# Design review: a minibinder for a Streptococcus uberis acetyltransferase

A proline partway along an extended loop is the landmark of this site, with a leucine beside it and mostly polar residues beyond. The target is an acetyltransferase (GNAT) family protein from Streptococcus uberis, and the binder is a 91-residue minibinder. All structures and binding outcomes here are computed, and none has been checked by experiment.

Target sequence: MDIQRIREEDNADISVIIKASLEAVGLNIPGTAYTDPQLNDLFHYYQNQDRAAYFIALDNDKVIGGVGFGPVTDSICELQKCYVKASERNQGVGQELLKHVINEAKRNGFKYMYLESSHLLQEAIPFYEKNGFRSLNKPLPNQQNHHAMDIWMLKEISKSC

Starting binder sequence: NYIDAPIPPDESDDGTIQVLVELKIDEDGNIELVVFGLDDEEKAKEAMKKVVKALEKKEGKKVDKIDLDKPPEKKELNGSVYFVYKLKLKN

That proline is target Pro141, and in the starting model the binder surrounds it with Phe36, Leu77, Ser80 and Tyr82. The binder loop from Gly15 to Gln18 runs alongside target Arg134 to Asn137, while binder Glu22 and Lys24 meet a separate target loop, Thr73 to Ser75. Each round makes a change to the running best, which is initially the starting design.

## Round 1: L77F

Variant L77F has far lower predicted target affinity than the running best. Binder Leu77, on strand 3, rests against target Pro141, Asn142 and Gln143. Phenylalanine reaches the same residues, but neighboring binder Asn78 loses its packing against target Asn145. The larger, rigid ring may fit this stretch of loop poorly and disturb its neighbor. Leu77 stays.

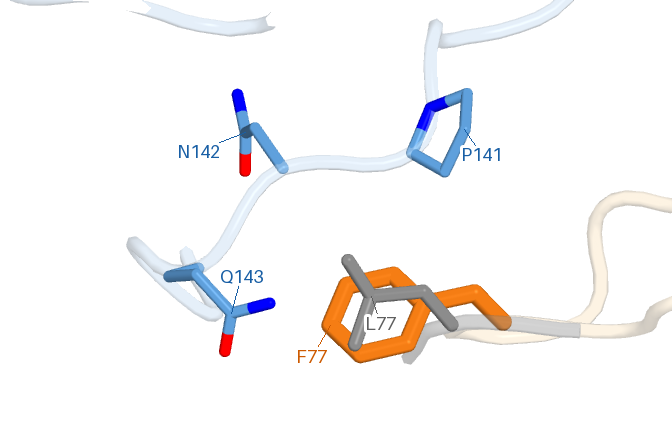
L77F beside target Pro141, Asn142 and Gln143, with the old side chain in gray, the new one in orange and target residues in blue. Here and below, any dashes link polar atoms that lie close in one sampled model; some don't hold up in repeat predictions, and the text doesn't count them.

## Round 2: G15N

Our model suggests that G15N has little effect on recognition of the target. Binder Gly15, in a loop, hydrogen-bonds to target Arg134 through its backbone. Asparagine also bonds to Arg134, while elsewhere binder Lys24 loses its packing against target Asp74. The added amide seems to offer little beyond what glycine already supplies, and the change is not kept.

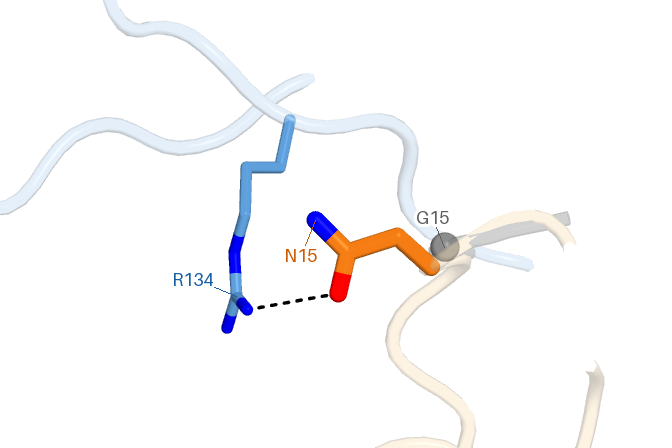
G15N shown with target Arg134.

## Round 3: E22L

In the running best, E22L appears strongly unfavorable to predicted binding. Binder Glu22, on strand 1, lies against target Thr73 and hydrogen-bonds to both Thr73 and Ser75. With leucine, the binder cannot be placed reliably on the target, so there are no new contacts to interpret. A hydrocarbon side chain cannot make those hydrogen bonds, which is a plausible cause. Glu22 stays.

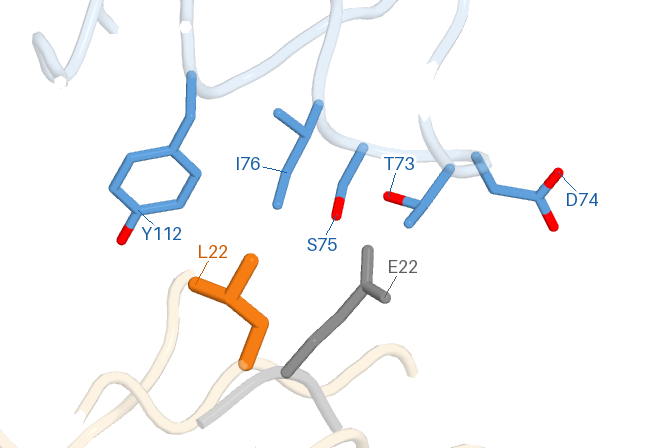
E22L with target Thr73, Asp74, Ser75, Ile76 and Tyr112.

## Round 4: E22F

Computed binding affinity following E22F turns out far lower. The glutamate's bonds to target Thr73 and Ser75 give way to a complex whose arrangement is uncertain. Phenylalanine offers more surface than leucine, but extra nonpolar bulk apparently cannot stand in for a carboxylate facing this polar loop. The change is dropped.

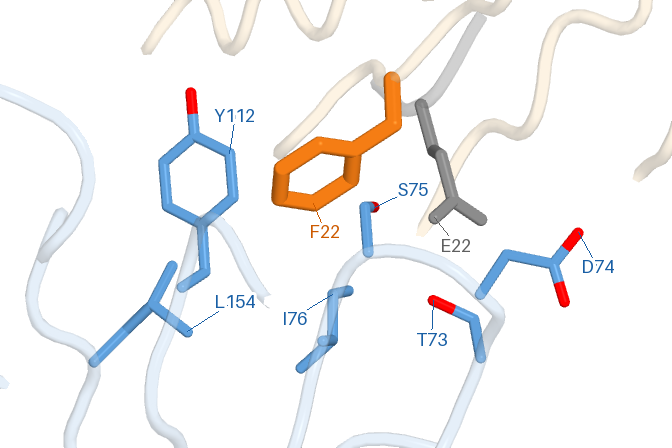
E22F with target Thr73 to Ile76, Tyr112 and Leu154.

## Round 5: D4N

Variant D4N is similar to the running best in predicted affinity. Binder Asp4, in a loop near the amino terminus, only grazes target Lys111, and asparagine brushes Lys111 and Ser75 just as lightly. Contacts this marginal probably make the charge unimportant. Asp4 is retained.

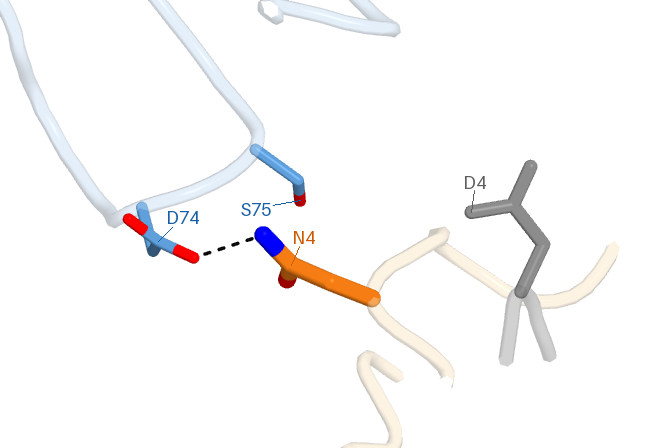
D4N near target Asp74 and Ser75, with the old binder laid onto the new pose.

## Round 6: E22N

Our model suggests that E22N severely hinders recognition of the target. Where binder Glu22 engages target Thr73 and Ser75, the asparagine variant yields no dependable binding geometry. Asparagine can form hydrogen bonds, but it is shorter and uncharged, so polarity alone seems insufficient. Reach, charge or both may matter, and Glu22 stays.

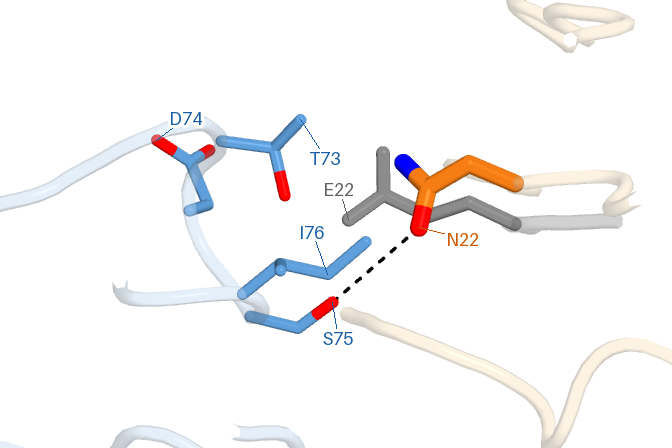
E22N beside target Thr73, Asp74, Ser75 and Ile76.

## Round 7: G37S

Placed in the running best, G37S seems unfavorable to modelled binding. Binder Gly37, in the loop after strand 2, makes only glancing contact with target Lys138. Serine comes near Leu136, Lys138 and Leu140 without settling against any of them. One reading is that it brings a hydroxyl into largely nonpolar surroundings and gains too little packing in return. Serine is not kept.

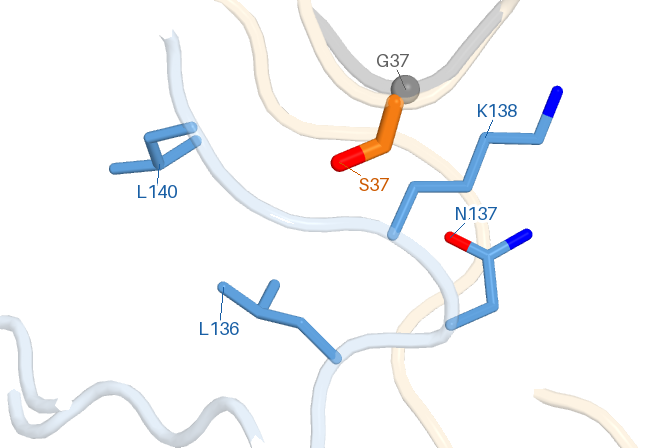
G37S with target Leu136, Asn137, Lys138 and Leu140.

## Round 8: L77M

Predicted affinity following L77M turns out lower. Methionine keeps the leucine's contacts with target Pro141, Asn142 and Gln143, but the salt bridge from binder Asp39 to target Lys138 disappears. The local contacts do not explain that loss. Together with L77F, the result suggests that leucine's compact, branched shape suits this spot better than a ring or a flexible chain. Leu77 stays.

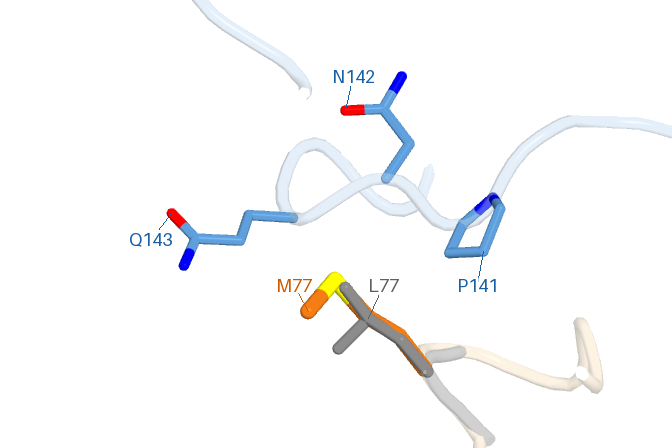
L77M against target Pro141, Asn142 and Gln143.

## Round 9: E22K

Variant E22K falls far below the running best in predicted affinity. The change reverses the charge of the binder residue that bonds to target Thr73 and Ser75, and no trustworthy placement of the binder remains. Lysine's amine cannot accept hydrogen bonds as a carboxylate does, and any attraction to nearby target Asp74 apparently fails to compensate. The starting design remains the running best.

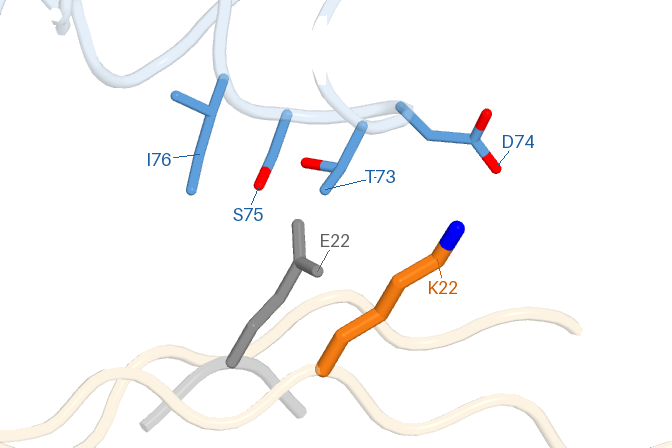
E22K with target Thr73, Asp74, Ser75 and Ile76.

## Round 10: G37L

Our model suggests that G37L enhances recognition of the target. Where glycine scarcely reaches target Lys138, binder Leu37 nestles against Leu136, Lys138 and Leu140. The target leucines and the hydrocarbon stem of the lysine can form a nonpolar patch. Leucine probably succeeds because it is large and hydrophobic enough to cover that patch, whereas serine is neither. G37L is carried forward.

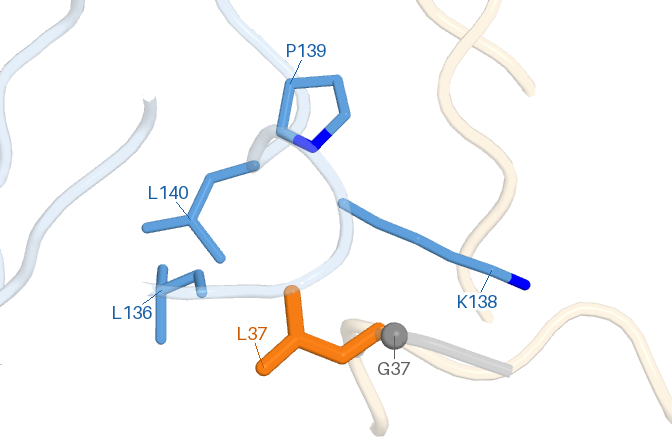
G37L with target Leu136, Lys138, Pro139 and Leu140.

## Round 11: F36V

In the new running best, F36V appears highly unfavorable to predicted binding. Binder Phe36, on strand 2, spans target Leu140 and Pro141, but valine reaches only Pro141. Binder Leu20 and Leu37 also lose their packing against Leu140, and binder Glu22 loses its hydrogen bond to the backbone of target Ser75. The spread of these losses suggests that the large ring helps seat the surrounding interface. Phe36 stays.

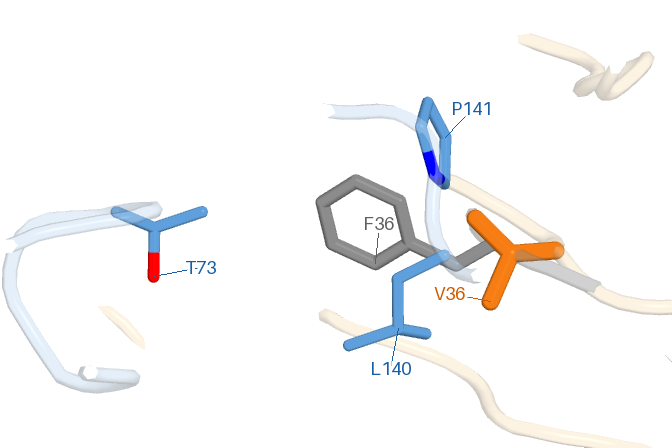
F36V with target Thr73, Leu140 and Pro141.

## Round 12: K24Y

Computed affinity following K24Y is essentially unchanged. Binder Lys24, on strand 1, lies against target Asp74 and forms a salt bridge with it. Tyrosine keeps the packing and trades the salt bridge for a hydrogen bond to the backbone of target Ser75. The exchange may be roughly even, and Lys24 is retained.

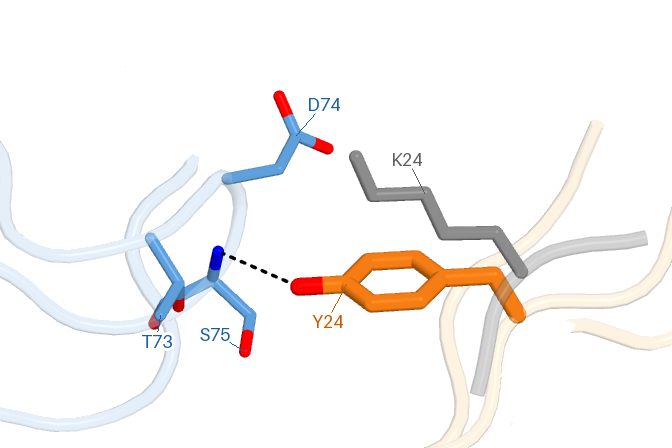
K24Y beside target Thr73, Asp74 and Ser75.

## Round 13: S80V

Variant S80V has higher predicted affinity than the running best. Binder Ser80, on strand 4, touches target Pro141 and hydrogen-bonds to the backbone of Pro139. Valine gives up that bond and instead fits against Pro139, Leu140 and Pro141, while binder Glu22 loses its bond to the backbone of target Ser75.

Broader nonpolar contact seems to outweigh these polar losses, and valine's preference for strands may also help. S80V joins G37L in the running best.

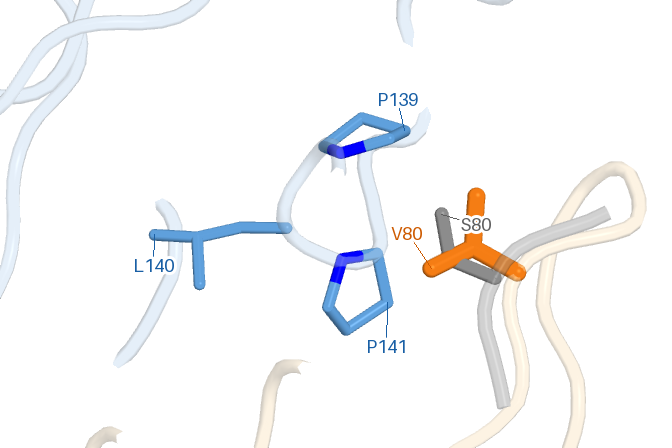
S80V with target Pro139, Leu140 and Pro141.

## Round 14: L20V

Our model suggests that L20V leaves recognition of the target about the same. In the running best, binder Leu20 on strand 1 sits against target Leu154. The shorter valine only skims Leu136 and Leu154, while binder Asp4 gains packing against target Lys111. That gain may offset the loss, or position 20 may simply tolerate a smaller side chain. Leu20 is retained.

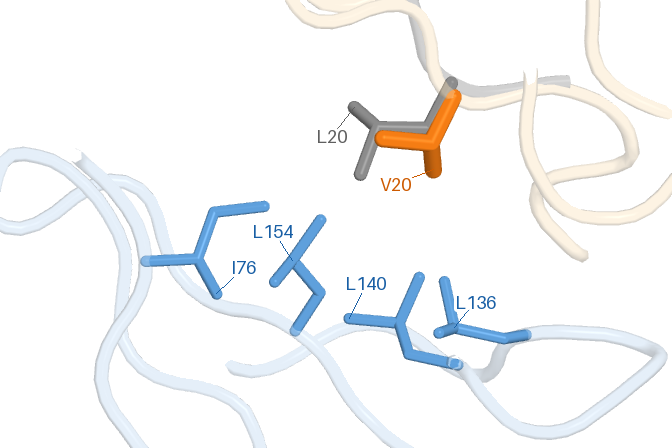
L20V with target Ile76, Leu136, Leu140 and Leu154.

## Round 15: D4S

When placed in the running best, D4S seems inconsequential for predicted binding. Binder Asp4 now lies near target Glu156, which is also negatively charged, and serine makes no consistent contact with the target. Removing a possible repulsion brings no evident benefit, which agrees with D4N in suggesting a peripheral position. The change is not kept.

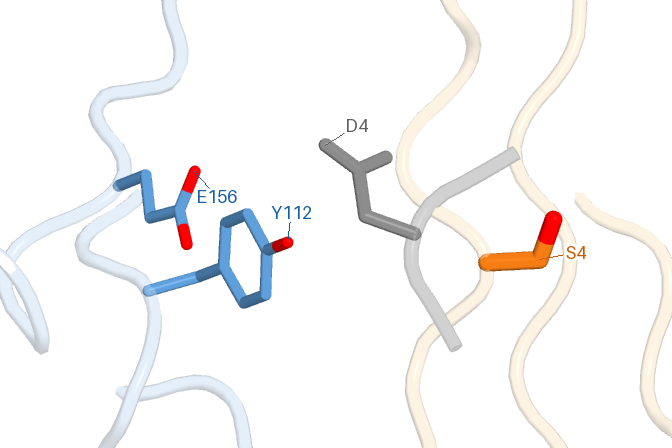
D4S with target Tyr112 and Glu156.

## Round 16: E22K

Predicted affinity following E22K, now made alongside Leu37 and Val80, turns out lower. Lysine still rests against target Thr73 but lacks the glutamate's hydrogen bond to it, and binder Asn78 loses a bond to the backbone of target Gln143.

The penalty is milder than in round 9, and the binder keeps a defined position. The added nonpolar packing may hold it in place, though the contributions of Leu37 and Val80 cannot be separated here. Glu22 stays.

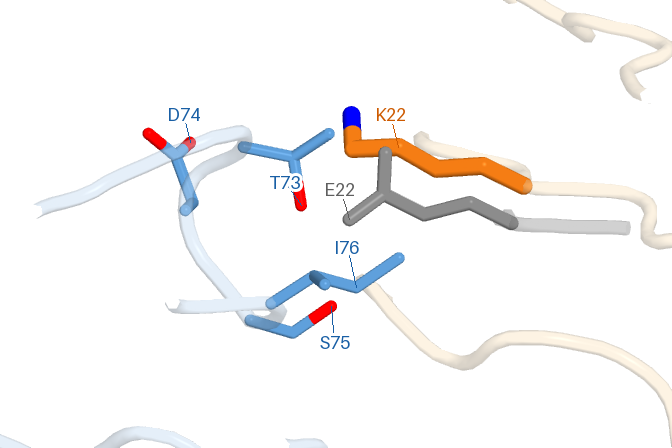
E22K shown beside target Thr73, Asp74, Ser75 and Ile76.

## The resulting design

The best design overall is G37L/S80V. It is predicted to bind better than the starting design, and its interface is modelled with confidence.

Final binder sequence: NYIDAPIPPDESDDGTIQVLVELKIDEDGNIELVVFLLDDEEKAKEAMKKVVKALEKKEGKKVDKIDLDKPPEKKELNGVVYFVYKLKLKN

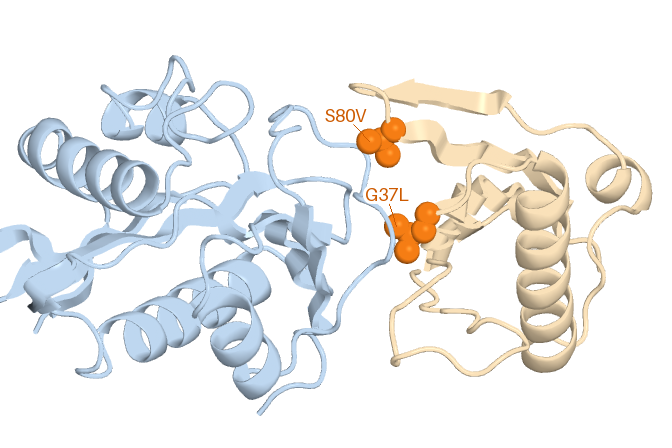
The final complex, with the target in pale blue, the binder in pale orange and the side chains changed by G37L/S80V as orange spheres.

## What this target wants from a binder

The predictions favor well-fitted nonpolar cover over the target loop from Leu136 to Pro141. On the binder, that means a large ring at position 36, leucine at 37 and valine at 80. At position 77 they prefer leucine to phenylalanine or methionine, so shape appears to matter as well as hydrophobicity. Facing target Thr73, they favor binder Glu22 over every replacement tried, probably for its reach and its hydrogen-bonding carboxylate.

The modelled interface also includes backbone pairing of binder Ile17 with target Ser135 and Asn137, binder Tyr82 against target Pro141, bonds from binder Asn78 to the target backbone, and the salt bridge from binder Asp39 to target Lys138. These binder positions remain untested. Positions 4, 15, 20 and 24 accept the substitutions tried with little predicted effect.

The predictions argue against shrinking Phe36, replacing Glu22 or Leu77, and using serine at positions 37 or 80, where a branched nonpolar side chain can reach more of the target.